Scientist: The target is dihydroorotase from Flavobacteriaceae, possibly just one domain of it. The site spans a helix, strands and loops, and the binder is an 85-residue minibinder.

The target sequence is: MKNLILAILFLIGITQSNSQENKYLPKQKIQVGVIMKIGHPEARIYNYIDFPRSNFIIKRGGIIDYKRIPGTKVVIVGVEDKKNGTRLVRIKRADGGRFFGSHPSVIANLEKALSSGELQII

The starting binder is: PSLKEYISVATKAITIIIEAVKLILENPGKVSPFEVASKVMHQLEDLGDQVPDELMPIVAFADDLFEKIFDPILPYLAKLKEENQ

The two are predicted to dock like this:
């Protein structure tokens, strides 16, 4: 089996070569590179964006401030279409920062996050 | 913290990551790589809850390593293995 590090670098190189086919994107067309905004949860917590637990954030030296999360711009960096029709997305902050100062990316249930307002199309 | 404790925590963190990669590669098309990635994050959270604060940098490093290197490539690895069957 080839070196795992070499395989990772090769995959990174392939993804860097991909180009967008179209600068305009339909509002309902969700793919890598689409920018969205985090909204407010319907409950007291986010149910469809899988943020790390607050205790773990604190132990990593992060800051818990859920009042500052709404309005955060995010970019889709990965998409998974599950066989049951659920679409999961990996999101990063669009400014390149870490969520809570600790986590560079998180996974979200795209359709449920959109329908609940936890994610919003800009 | 002793060297034995340091090694024990590092081993547990790496094992979490290795078992997640094995699960995806051994079950092509049957497990969700992104759900496995979320499970890894929560397993590392559970490990972090159990270790003294002095050993948290090990858990944090494993979490960062997974999120930056392994997690982004898991869907492609699973898809590639599925196509070779």
């Amino acid at each position: 089996m080839k070196n795992l590090i070499l395989a990772i670098l090769f995959l990174i190189g392939i993804t860097q070569s991909n180009s967008q086919e179209n600068k305009y994107l339909p509002k309902q067309k969700i793919q890598v590179g689409v920018i969205m905004k985090i909204g407010h949860p319907e409950a007291r917590i986010y149910n469809y964006i899988d943020f790390p637990r607050s205790n773990f954030i604190i132990k990593r030296g992060g800051i818990i401030d859920y009042k500052r999360i709404p309005g955060t711009k995010v970019v889709i960096v990965g998409v998974e279409d599950k066989k049951n029709g659920t679409r999961l997305v990996r999101i990063k902050r669009a400014d390149g920062g870490r969520f809570f100062g600790s986590h560079p990316s998180v996974i979200a249930n795209l359709e449920k996050a959109l329908s609940s307002g936890e994610l919003q199309i800009i | 913290p002793s060297l034995k404790e340091y090694i024990s925590v590092a081993t547990k963190a790496i094992t979490i990551i290795i078992e997640a990669v094995k699960l995806i590669l051994e079950n092509p098309g049957k497990v969700s790589p992104f759900e496995v990635a979320s499970k890894v994050m929560h397993q590392l959270e559970d490990l972090g809850d159990q270790v003294p604060d002095e050993l948290m940098p090990i858990v944090a490093f494993a979490d960062d390593l997974f999120e930056k290197i392994f997690d982004p490539i898991l869907p492609y690895l699973a898809k590639l293995k599925e196509e070779n069957q």

Colleague: The structures and binding effects here are all computed, and would need confirming by experiment. In the starting model, binder helix 2 runs from the target's strands, around Leu88, to its Arg53 loop, while helix 3 faces target Phe56, Lys59, Arg60, Arg90 and Arg98. Each variant is built on and compared with the reference, the best design so far.

Scientist: What do E45Y and D64R do together?

Colleague: They are predicted to be very damaging. Binder Glu45, in helix 2, originally pairs with target Arg53, and Asp64, in helix 3, with target Arg60 and Arg98. Lost attraction and added repulsion are plausible causes, but the variant cannot be placed reliably, and neither change is isolated.

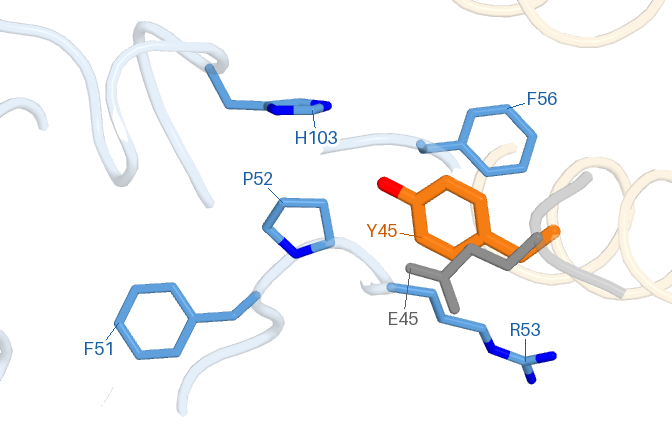
E45Y near target Phe51, Pro52, Arg53, Phe56 and His103, with the old side chain gray, the new orange and target residues blue. Here and below, any dashes link polar atoms that lie close in one sampled model; the text goes by what most predictions agree on, which may be fewer bonds.

Scientist: And M41R with D49N, in helix 2?

Colleague: This variant is predicted to bind better and becomes the reference. The binder shifts, and Arg41 keeps methionine's packing against target His103, trading Asp50 and Pro52 for a hydrogen bond to the Ser105 backbone. Binder Asn49 only grazes the target, giving up aspartate's bonds to Arg53 and Asn55. Either change could supply the gain.

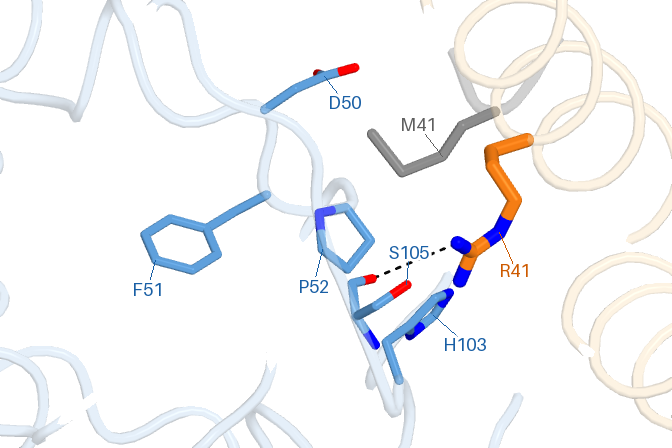
M41R beside target Asp50, Pro52, His103 and Ser105.

Scientist: What about D46P?

Colleague: It scores below the reference. Binder Asp46 forms a salt bridge with target Arg53, whereas proline makes no lasting contact. Lacking a backbone amide hydrogen, proline may also distort helix 2.

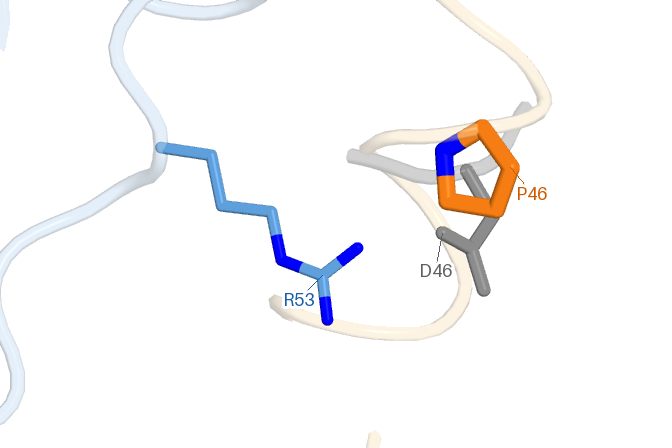
D46P with target Arg53.

Scientist: Suppose helix 2 takes F34L, H42I and E45R?

Colleague: That is expected to be a much weaker binder. In the reference, binder Phe34 covers the target's strands, His42 hydrogen-bonds to target Asp50, and Glu45 pairs with target Arg53. Arginine facing arginine could be repulsive, but the new binding arrangement is too uncertain to assign blame.

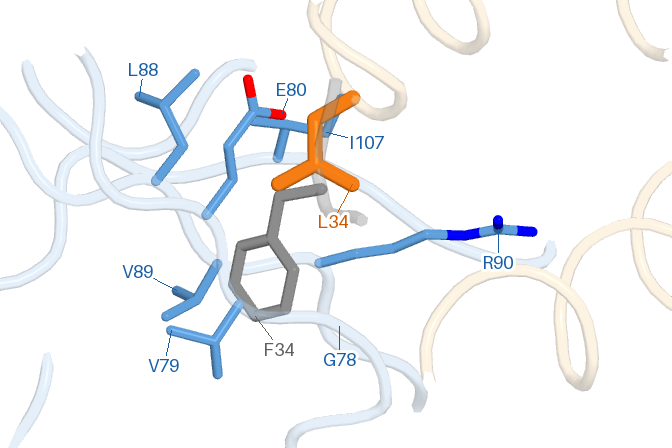
F34L among target Gly78, Val79, Glu80, Leu88, Val89, Arg90 and Ile107.

Scientist: How does I18V fare, in helix 1?

Colleague: It is predicted to be tolerated, with no clear gain, so the reference stays. Binder Ile18 rests against target Leu4, and the shorter valine loses that contact, suggesting it contributes little.

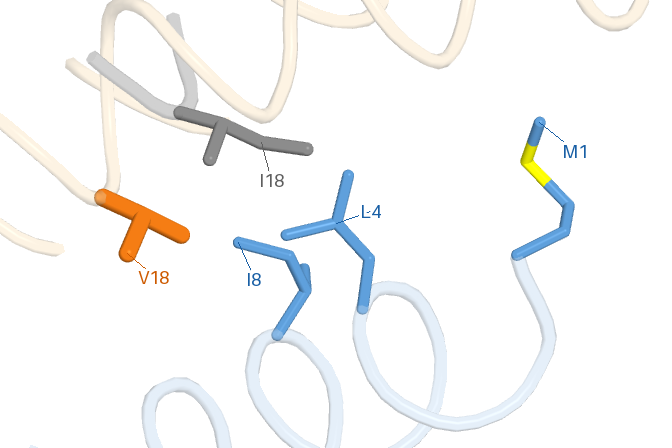
I18V near target Met1, Leu4 and Ile8.

Scientist: And E67D, in helix 3?

Colleague: It scores about level with the reference, which keeps Glu67. Either acid pairs with target Arg90, packs against Pro104 and hydrogen-bonds to Ser105, so the shorter side chain apparently reaches far enough.

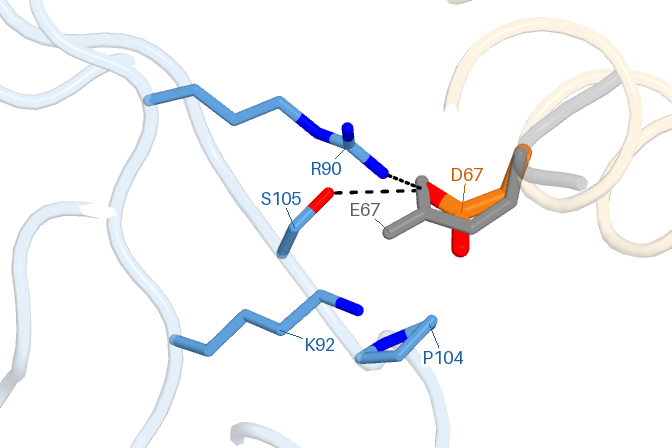
E67D with target Arg90, Lys92, Pro104 and Ser105.

Scientist: What does F34L do alone?

Colleague: It is predicted to stabilize the complex and is carried forward. Leucine loses the ring's contacts with target Gly78 and Val79 but keeps Leu88, Val89, Arg90, Ile107 and the backbone hydrogen bond to Glu80. Elsewhere, binder Arg41 switches from target Ser105 to Asp50, and binder Asn49 bonds to target Asn55. Leucine may fit this patch more comfortably, so the earlier triple's setback probably involves H42I, E45R or the combination.

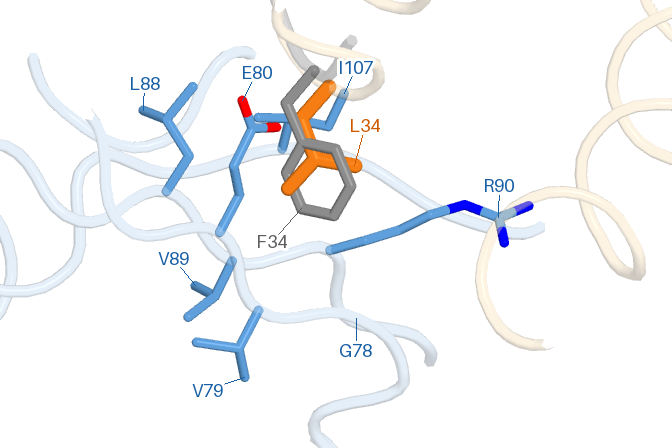
F34L against target Gly78, Val79, Glu80, Leu88, Val89, Arg90 and Ile107.

Scientist: What happens with D64S?

Colleague: The variant is predicted to bind far worse. Binder Asp64 forms salt bridges with target Arg60 and Arg98, while neutral serine merely brushes Arg60. Some helix 2 contacts also rearrange, but the likeliest cause is leaving those arginines without this acid.

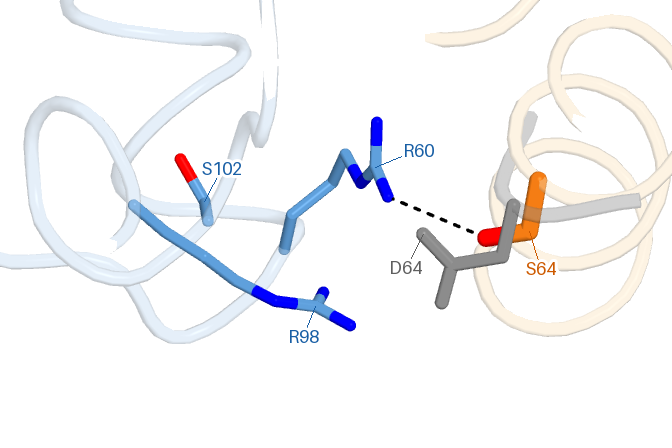
D64S near target Arg60, Arg98 and Ser102.

Scientist: How about S32T and E35A, around the start of helix 2?

Colleague: Together they are predicted to destabilize the complex greatly. Binder Thr32 keeps serine's hydrogen bond to target Glu80 and adds packing, but Ala35 cannot replace glutamate's salt bridge to target Lys82. Binder Arg41 also leaves target Asp50. The lost charge pairs may matter, though threonine could share the blame.

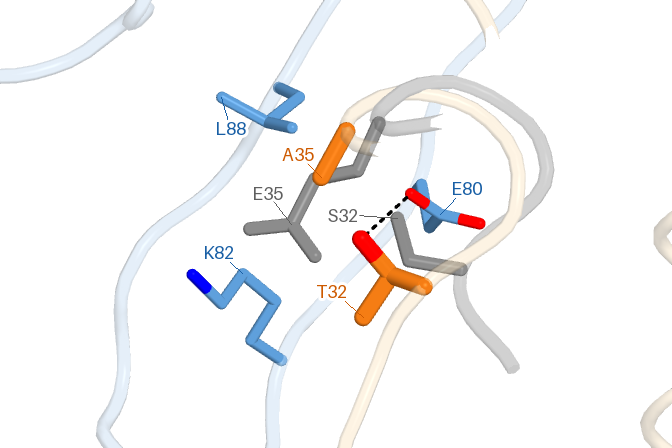
S32T and E35A with target Glu80, Lys82 and Leu88.

Scientist: And D63F, in helix 3?

Colleague: It scores far below the reference. Phenylalanine lies against target Phe56 and His103 but forfeits aspartate's salt bridge to Arg60 and hydrogen bond to His103. Binder Glu67 also loses its pairing with target Arg90. Nonpolar bulk seems a poor substitute for an acid here.

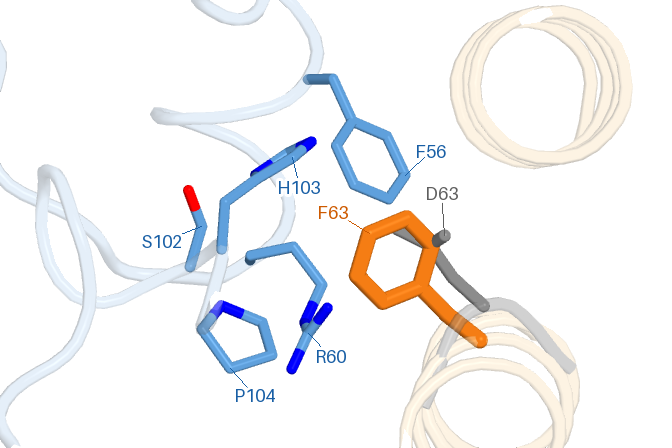
D63F among target Phe56, Arg60, Ser102, His103 and Pro104.

Scientist: What comes of S38M, in helix 2?

Colleague: This change is predicted to be advantageous and joins the reference. Serine's hydrogen bond to target Asp50 gives way to packing against Asp50 and Ile107, while binder Arg41 moves from Asp50 back to target His103 and Ser105. The long, flexible methionine plausibly extends the nonpolar contact beside binder Leu34.

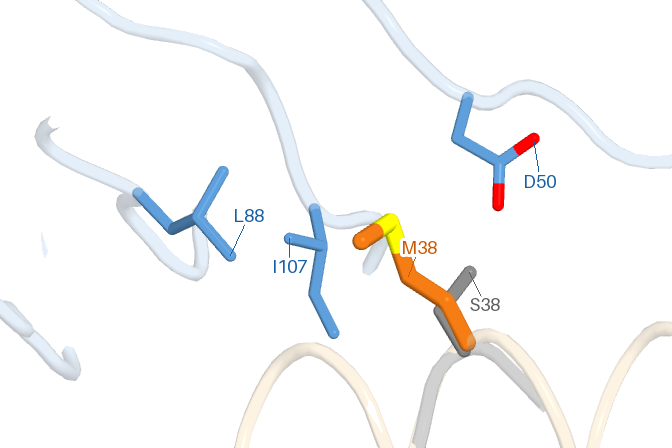
S38M beside target Asp50, Leu88 and Ile107.

Scientist: What about L34V?

Colleague: Valine is expected to give a much weaker binder. It still meets target Glu80, Leu88 and Ile107, but misses Val89 and Arg90, and hydrogen bonds to target Asn55 and His103 disappear elsewhere. It may be too short, and its branching next to the backbone generally suits helices less.

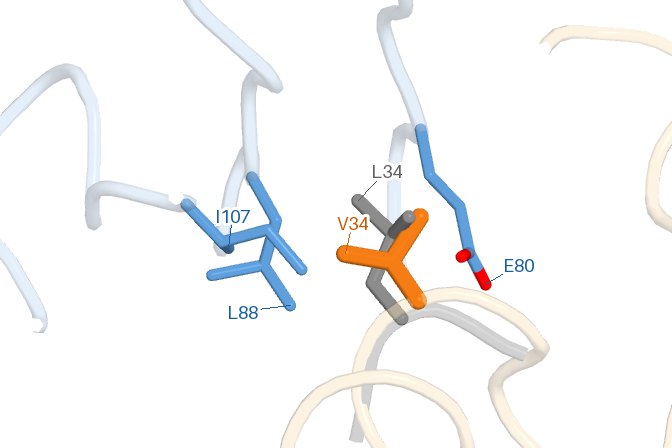
L34V with target Glu80, Leu88 and Ile107, the old binder overlaid on the new pose.

Scientist: Suppose helix 3 takes D64W, E67W and F70Q?

Colleague: That combination is predicted to be highly damaging. The tryptophans remove the salt bridges to target Arg60, Arg98 and Arg90, with Trp64 finding no steady partner and Trp67 retaining only target Pro104. Binder Gln70 keeps phenylalanine's packing against target Arg90 and adds a hydrogen bond. Losing the acids is the likely cost, consistent with D64S.

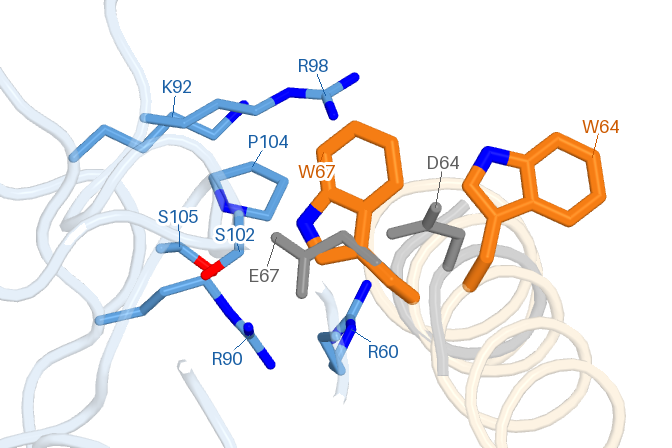
E67W and D64W near target Arg60, Arg90, Arg98, Pro104 and Ser105.

Scientist: And R41T with F70S?

Colleague: They score far below the reference. Binder Thr41 loses arginine's hold on target His103 and Ser105, and binder Ser70 replaces packing against target Arg90 with a hydrogen bond. Smaller side chains probably leave the interface less filled, though their effects cannot be separated.

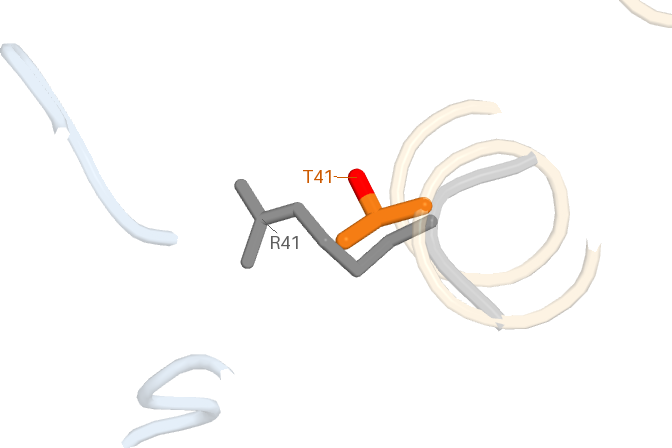
R41T, the old binder overlaid on the new pose, with no target residue near enough to draw.

Scientist: What does S32T do by itself?

Colleague: The variant is predicted to bind worse. This loop position keeps its hydrogen bond to target Glu80, so the local contacts don't explain the drop. Farther away, binder Asp63 loses its bond to target His103 and binder Phe70 leaves target Arg90, perhaps reflecting altered seating.

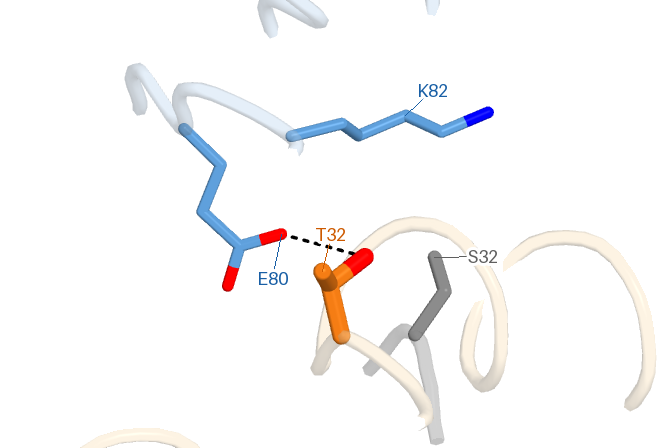
S32T beside target Glu80 and Lys82, the old binder overlaid on the new pose.

Scientist: How do D64E and E67S fare?

Colleague: The pair is predicted to destabilize the complex severely. Binder Glu64 preserves the salt bridges to target Arg60 and Arg98, but Ser67 loses the bonds to target Arg90 and Ser105 and scarcely reaches Pro104. That points toward E67S, although a cost from the longer Glu64 remains possible.

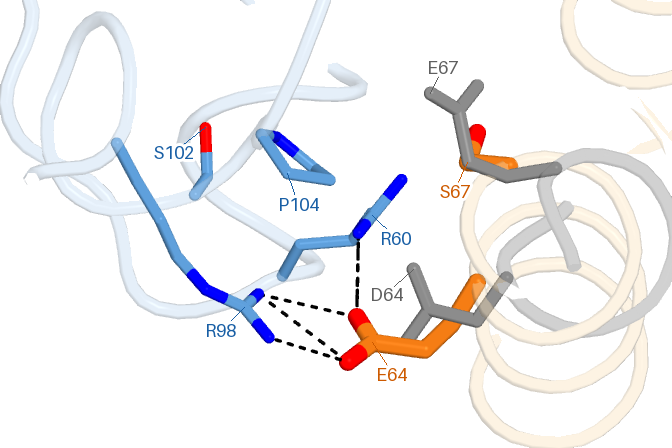
D64E and E67S near target Arg60, Arg98, Ser102 and Pro104, the old binder overlaid on the new pose.

Scientist: What about A37Y, D63E and F66W?

Colleague: This variant is expected to be a stronger binder and becomes the reference. In helix 2, Ala37 hardly reaches target Ile107, whereas tyrosine packs against it and hydrogen-bonds to target Ser105. In helix 3, Glu63 keeps aspartate's bonds to target Arg60 and His103 and adds packing against Phe56. Binder position 66 makes no steady contact either way, and Leu34 slips off target Arg90. Tyr37 and Glu63 look like the contributors, but no change is isolated.

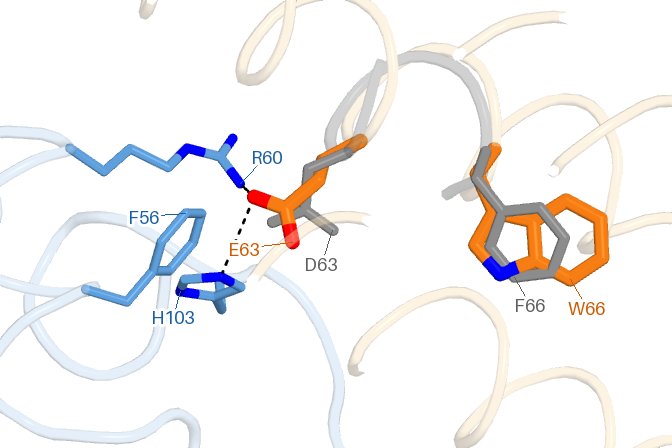
D63E and F66W with target Phe56, Arg60 and His103.

Scientist: Which design is best overall?

Colleague: That last one, which is predicted to bind far better than the start. It carries F34L, A37Y, S38M, M41R, D49N, D63E and F66W.

Its sequence is: PSLKEYISVATKAITIIIEAVKLILENPGKVSPLEVYMKVRHQLEDLGNQVPDELMPIVAFAEDLWEKIFDPILPYLAKLKEENQ

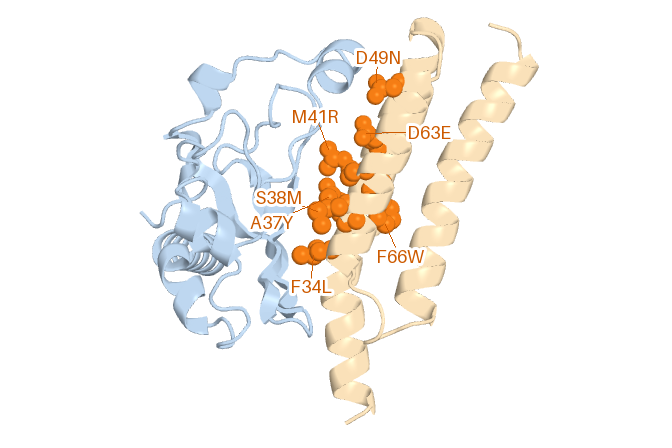
The final complex, with the target pale blue, the binder pale orange and side chains differing from the start as orange spheres.

Scientist: So what does this target want from a binder?

Colleague: The predictions favor acids along helix 3, facing the target's arginines: aspartate or glutamate at binder position 63 for Arg60, aspartate at 64 for Arg60 and Arg98, and either acid at 67 for Arg90. On helix 2, they favor leucine at 34 and methionine at 38, covering the nonpolar patch around target Ile107.

Combined changes give less direct support to binder Tyr37 and Arg41, which reach target Ser105, and to keeping binder Glu35, Glu45 and Phe70. The predictions argue against removing the helix 3 acids, and against valine at 34, threonine at 32 or proline at 46.